# A nanobody against a Streptomyces endonuclease domain

The surface that this nanobody covers is formed by helices and neighbouring loops of an endonuclease domain-containing protein from Streptomyces. It includes aromatic and aliphatic side chains, glycines, cysteines and an arginine. All structures and binding effects described here are predicted by a model, and none should be taken as an experimental result.

Target sequence: MYWCTCCQQELPLSDFRVDGQRGLPRSQCRLCAGIDLRAAKHQRSFIEILRLFKHQGFKCALCPVVHEHENGLHLDHDHKCCPNKGESCGKCIRGLLCWGCNAGAIPWYERIRGVHLPYEPLESYLDRPPALVIGLITRDA

Starting nanobody: EVQLVESGGGLVQAGESLRLSCAASGSSSSGLPMGWYRQPPGKQREGVAAILHFRIKLYAESVKGRFAISKANAKNTVYLQMNSLRPEDTAVYYCKVLYDGNEYWGQGTQVTVSS

A model of the two together, with the target as the first chain:
């Protein structure tokens, strides 16, 4: 068991990235390090991103069953506002998605939205994403 | 870049089935969203079905319950099983993939359903 300095818990070694040269775990667990990275990339605080994770139950907002957990969840944002992948102004973030939904389903669906093949779960997500539901963003943007 | 090879079209009687396939090559990613569109004679191209994630499948209302989309991710190949075909399903069927922000289209395969 190893101590995570961020969440202040003892966790198994598998919850940490290991320094390849020393074979020792890093000071933060994978979850906390991932929250810090997303917070930095999206101009948000750790606590704000953690609120989003907790709201979604640490699961993809679109998948009823999470299959791609090894790399964690990706923070989706409106690319019309901030076109760069993996980073944003923080005002256009939407929710946490698995890789397949974030890199595939959302970009594909947005190209056909309002024209072909409506799908209620994706419409719901795009109209009222988790970040809007918990008050991290507003619709005035 | 990405090349799409479509097959499985043909002439069939109403009520029969066809299975279309589309293989995408030239990409290292196996998780690409793929879909089928069709262009009926004298009409605009319309969406038929798409598979965006193995659990996220989209269908036009006119084909729900009759058509089924599936994908072999290891081959980047999408399939469209078309059952209970009707004369109004007659169209050129096109495969589409989205890769690296660009749309790629197949050349199309003719499906003709006679009464």

Residues are numbered sequentially along each chain, without an antibody numbering scheme. At the start, binder residues P33 in CDR1, A50 and L52 in CDR2, and K96 and L98 in CDR3 gather around target W108. Binder I56 and L58 lie against target Y119, while binder G101 and E103 engage target R111. Each trial modifies the best design so far and is compared with it.

## Around target W108

Trial 1, A50R/I56V/L58V/Y59F, is predicted to be severely damaging. Binder A50 originally sits against target W108, where a long, charged arginine may not fit, and the valines shorten both side chains that rest on target Y119. The variant cannot be placed reliably on the target, so these explanations are inferences from the old contacts.

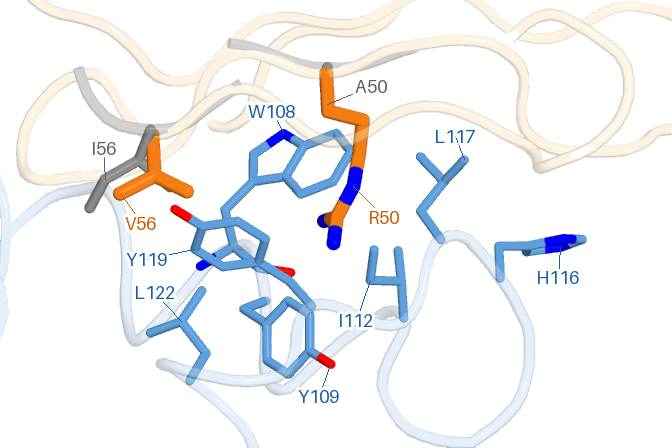
A50R and I56V are overlaid on the earlier pose near target W108 and Y119, with old side chains gray, new ones orange and target residues blue. In every panel, a dashed line is a polar contact in that particular model; some don't hold up in repeat predictions, and the text doesn't count them.

In trial 2, A50L/F54D/L98Y sharply decreases predicted affinity. Binder A50 and L98 both adjoin target W108, so enlarging them could crowd its indole ring, while F54D removes a ring that meets target H67. No dependable binding geometry emerges to distinguish these possibilities.

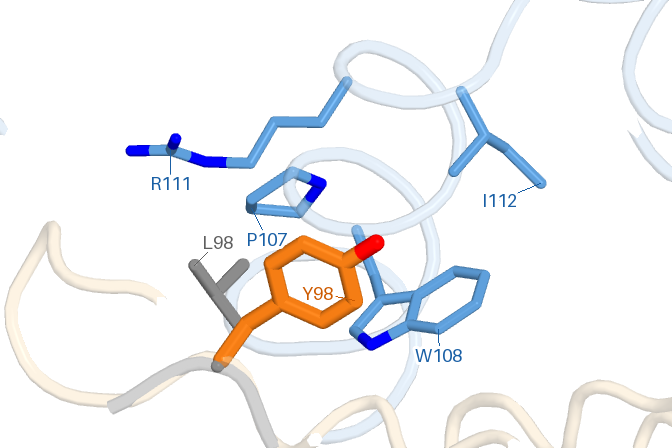
L98Y is overlaid on the earlier pose beside target P107, W108 and R111.

Trial 3 makes L98D alone and is computed to be unfavorable. The leucine lies across target P107, W108 and R111. Aspartate might seem a natural partner for the arginine, but the variant's placement is uncertain and no such pairing is established. It probably gives up useful nonpolar contact and puts a charge where it is poorly solvated.

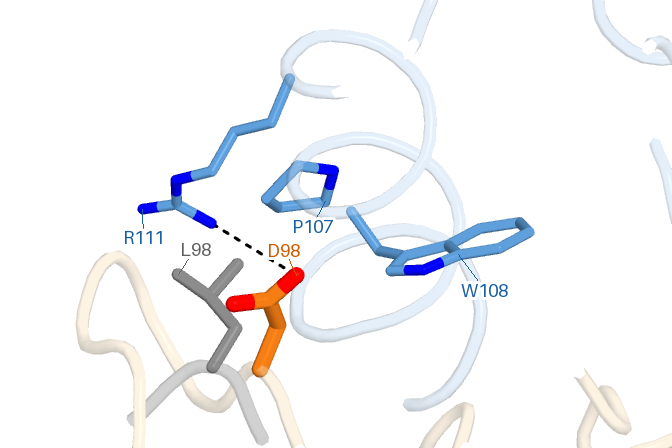
L98D is shown with target P107, W108 and R111.

## CDR2 and the target loops

With R55Y, trial 4 is predicted to be advantageous, and the variant becomes the best design so far. The arginine rests against target P64, whereas the tyrosine only grazes target V65 and Y119. These light contacts do not explain the gain, although a neutral ring may suit this rather nonpolar patch better than a flexible cation.

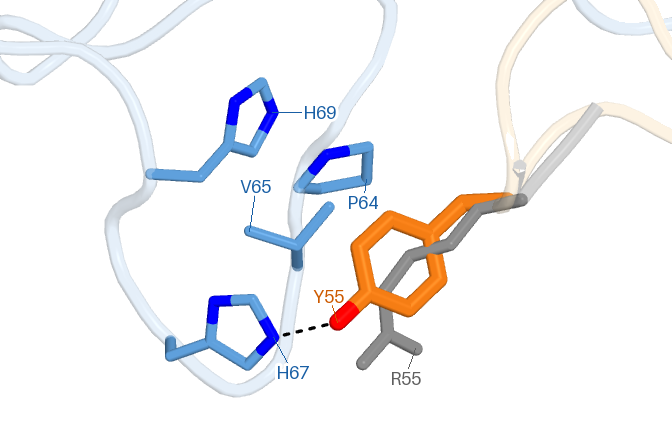
R55Y is shown with target P64, V65, H67 and H69.

Trial 5, A50M/Y55I/L58W/G101E, is computed to be strongly unfavorable. Binder L58 nestles among target Y109, L117 and Y119, where tryptophan may be too bulky, as methionine may be beside target W108. The newly gained tyrosine is also lost. Without a trustworthy model of the complex, no single cause can be identified.

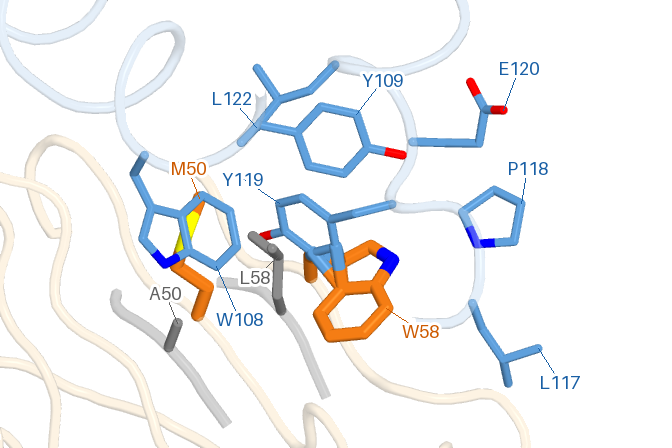
L58W and A50M appear with target W108, Y109, L117 and Y119.

For H53D/F54E/K57I, in trial 6, predicted affinity decreases. In the best design so far, binder H53 contacts target C63, C98, G100 and C101, but aspartate merely brushes G100 and C101. Binder position 54 has no lasting contact before or after, and position 57 stays at the fringe of target Y119. Lost packing at 53 is a plausible cause, though the added negative charge could also matter.

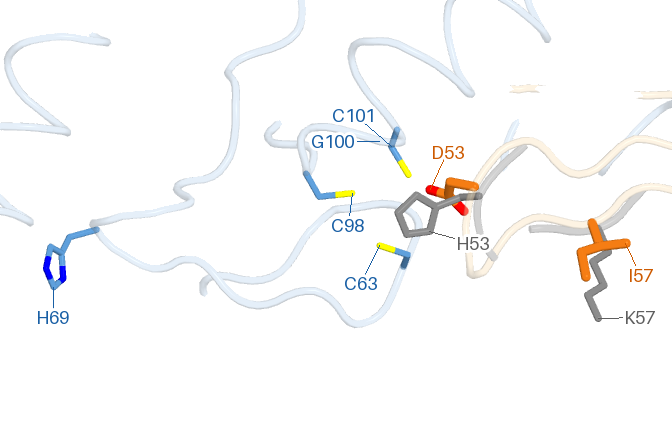
H53D and K57I are shown with target C63, C98, G100 and C101.

Trial 7 combines G35V/H53T/K57Y/L58Y and is predicted to be highly damaging. The new contacts cannot be assigned with confidence. Tyrosine may overfill the leucine's place among target Y109, L117 and Y119, and valine adds a branched side chain where binder G35 lies close to target W108.

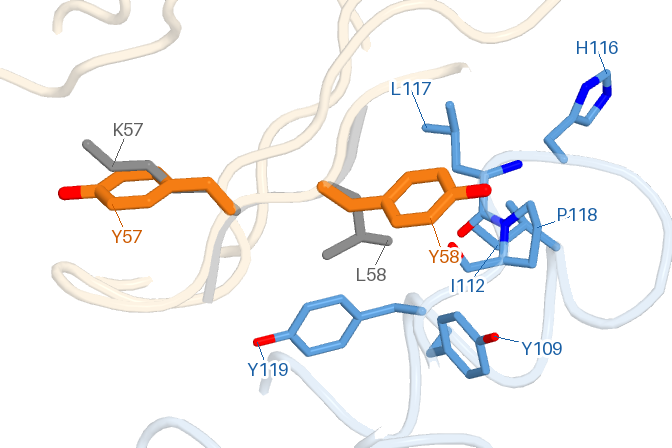
L58Y and K57Y are overlaid on the earlier pose near target Y109, L117 and Y119.

## The helical face at target A105 and W108

A50Y/L52R/L58V/N102K, in trial 8, brings a large decrease in predicted affinity. Binder L52 covers target A105 and W108, a nonpolar surface that offers little to compensate for burying an arginine. A tyrosine at binder position 50 could add crowding, but the variant has no reliable pose in which to check either idea.

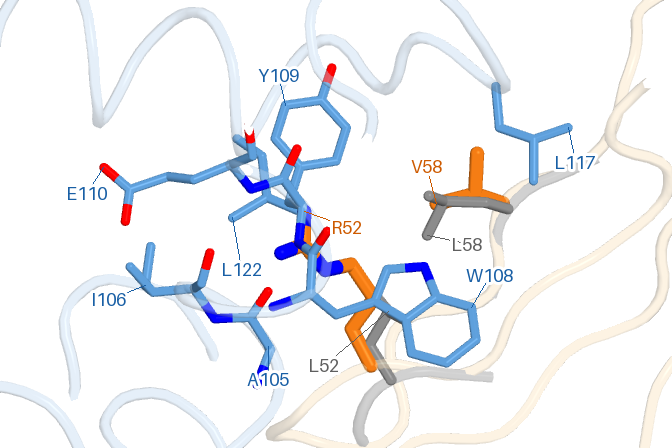
L52R and L58V are overlaid on the earlier pose with target A105, W108, Y109 and L117.

Trial 9, G35M/L52F/K96I/L98D, is computed to be very unfavorable. All the replaced residues border target W108, so its surroundings change in both shape and charge, and the binding mode becomes uncertain. L98D is already unfavorable alone in the starting design, and the other substitutions may compound it.

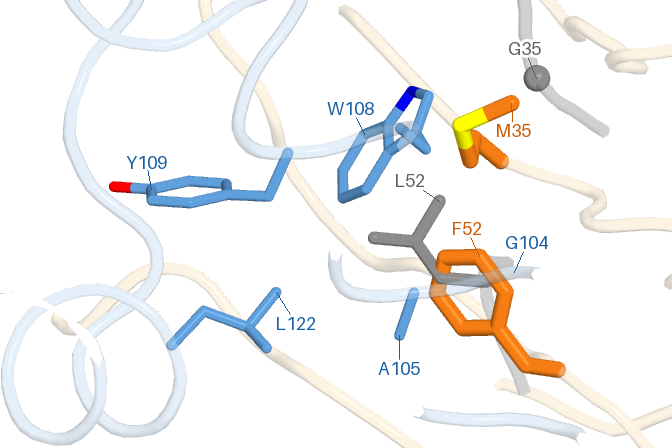
L52F and G35M appear with target G104, A105, W108 and Y109.

## From target Y119 to W99

Trial 10 introduces F54N/Y55R/I56Q/G101I, and predicted affinity decreases steeply. The set reverses the favorable R55Y and puts a polar amide where binder I56 meets target Y119. Isoleucine may also distort the backbone at binder G101, which hydrogen-bonds to target R111. How the variant would sit remains unresolved.

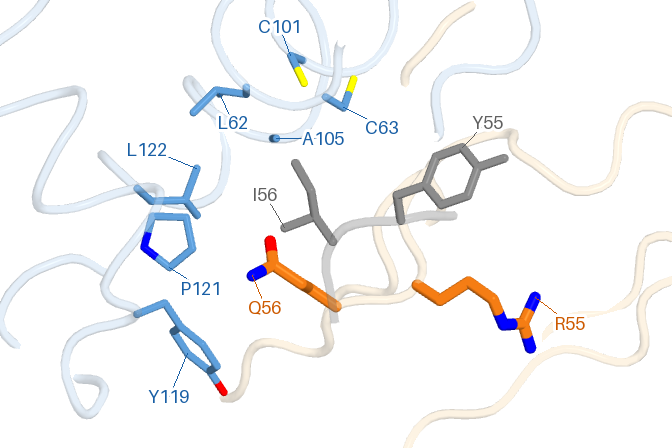
I56Q and Y55R are shown with target L62, C63 and Y119.

In trial 11, S28T/S29R/H53T is computed to be favorable, and all three substitutions are carried forward. Binder S29 has no persistent partner, but arginine reaches target W99, and its flat, cationic end is chemically well suited to an indole. Binder T53 keeps the contact with target G100 and C101 while giving up C63 and C98, and binder position 28 stays uninvolved. The new contact with W99 may supply the gain, although it is not tested separately.

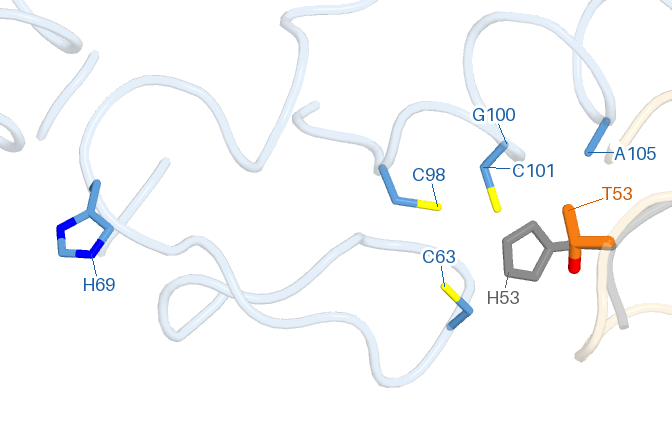
H53T is shown with target C63, C98, G100 and C101.

Trial 12, Y55H/L58F/K96G, is predicted to be strongly damaging. Binder Y55 by now lies against target C63 and P64, and histidine offers them a smaller, more polar ring. Glycine removes the lysine chain that flanks target W108, and phenylalanine may fit poorly among target Y109, L117 and Y119. The altered complex is too uncertain to confirm any of this.

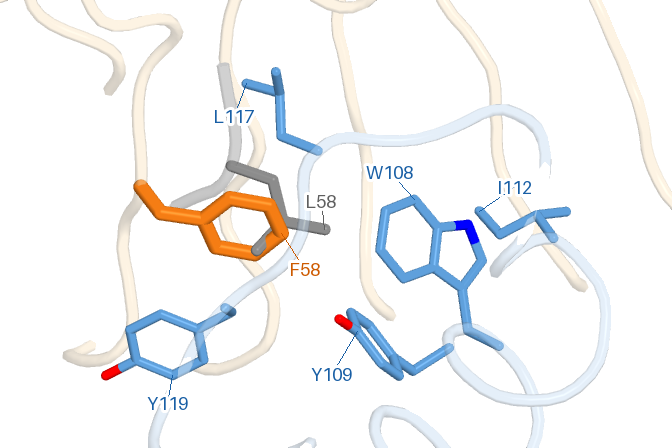
L58F appears with target W108, Y109, L117 and Y119.

## CDR3 and target R111

R29Y/F54E/G101N/N102I, in trial 13, increases predicted affinity and gives a new best design so far. Binder N101 retains the glycine's backbone hydrogen bond to target R111 and adds hydrogen bonding through its side chain, whose amide oxygen is a good acceptor for arginine. Binder Y29 maintains the contact with target W99. Binder E54, like the phenylalanine it replaces, has no stable partner, and I102 loses a faint contact with target R111. The added hydrogen bonding is an attractive explanation, but the gain belongs to the whole set.

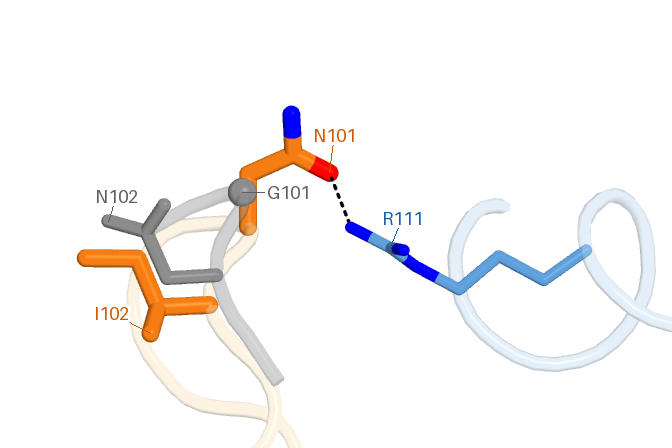
G101N and N102I are shown with target R111.

## The patch at target L117 and Y119

Trial 14, G35S/K57R/Y59V, is computed to be unfavorable. Binder positions 35 and 59 still skim target W108 and L117, respectively, while position 57 loses its marginal contact with target Y119. Elsewhere, binder K96 comes away from target W108 and binder L98 from target P107, although binder L58 gains contact with W108. Peripheral substitutions thus appear able to shift the packing at the centre.

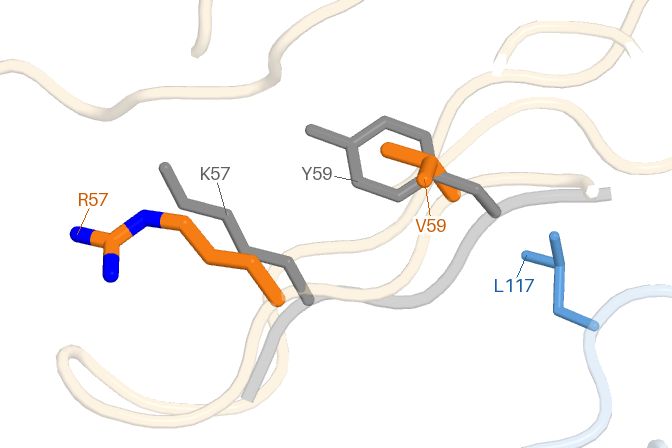
Y59V and K57R appear with target L117.

Trial 15 makes P33V/Y55N/L58V/E103L, with a large decrease in predicted affinity. Binder V33 preserves the proline's contacts with target G104 and W108, but binder V58 holds only target L117 and Y119 and no longer reaches Y109. Asparagine makes just glancing contact with target C63, P64 and H67. Leucine cannot keep the salt bridge between binder E103 and target R111, and it lies only loosely beside target R111 and I112. Losses of packing and of charge pairing probably both contribute.

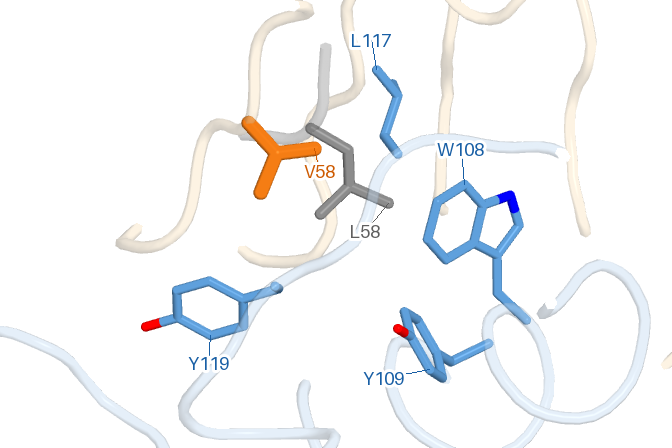
L58V is shown with target W108, Y109, L117 and Y119.

The single substitution I56R, in trial 16, is predicted to be severely damaging. Isoleucine provides a compact hydrocarbon surface against target Y119, and with arginine no convincing arrangement of the complex is found. The loss is attributable to this position, presumably because the site cannot accommodate the extra length, the charge or both.

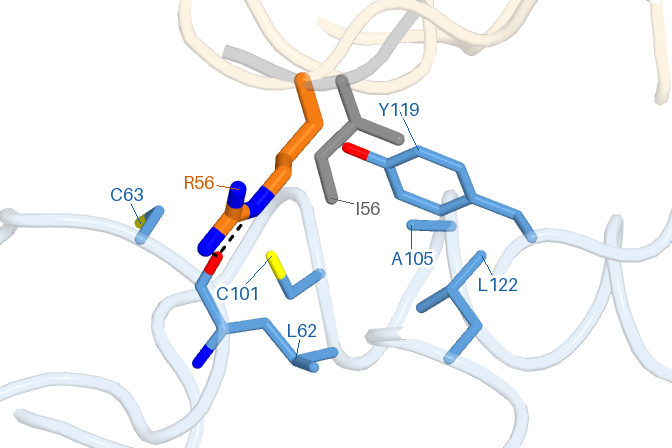
I56R appears with target L62, C63, A105, Y119 and L122.

## Between target P64 and the helical face

Trial 17, L52V/Y55F/N101L, is computed to be highly unfavorable. Valine shortens the side chain that covers target A105 and W108, phenylalanine removes the hydroxyl from the ring beside target C63 and P64, and leucine cannot reproduce the asparagine's side-chain hydrogen bond to target R111. Any of these could matter, and the variant's ill-defined placement leaves the question open.

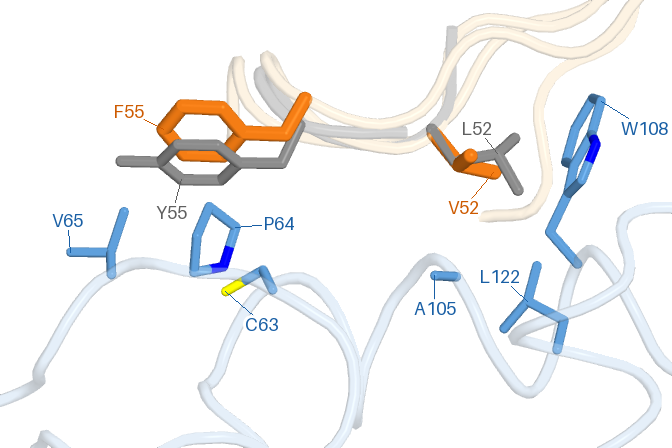
Y55F and L52V are shown with target C63, P64, A105 and W108.

## The interface as a whole

The best design overall comes from trial 13. It carries S28T/S29Y/H53T/F54E/R55Y/G101N/N102I relative to the start, is computed to be far more favorable, and has a confidently modelled interface.

Final nanobody: EVQLVESGGGLVQAGESLRLSCAASGSTYSGLPMGWYRQPPGKQREGVAAILTEYIKLYAESVKGRFAISKANAKNTVYLQMNSLRPEDTAVYYCKVLYDNIEYWGQGTQVTVSS

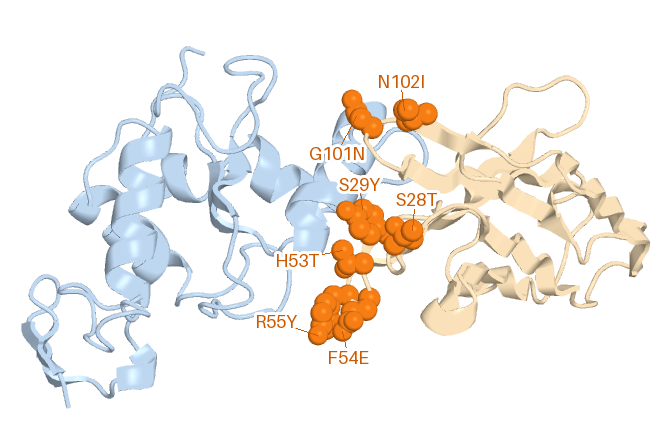
The final complex shows the target in pale blue and the binder in pale orange, with side chains that differ from the start as orange spheres.

The predictions favor a binder that keeps a close, largely nonpolar fit around target W108, supplied by P33, a small A50, L52, the long chain of K96, and L98. They also favor aliphatic I56 and L58 against target Y119, with the leucine extending to target Y109 and L117. At target R111 the preferred partners are polar: an acidic E103 for the salt bridge and N101 for hydrogen bonding. Around this core, the favored design has an aromatic Y29 reaching target W99, a compact T53 on target G100 and C101, and Y55 beside target C63 and P64.

The clearest things to avoid, each predicted to be damaging alone, are arginine at binder position 56 and aspartate at 98, and tyrosine is likewise preferred to arginine at 55. Every variant that enlarges binder G35 or A50, or replaces L52, L58, K96 or E103, also has lower predicted affinity, although those warnings rest on combined substitutions.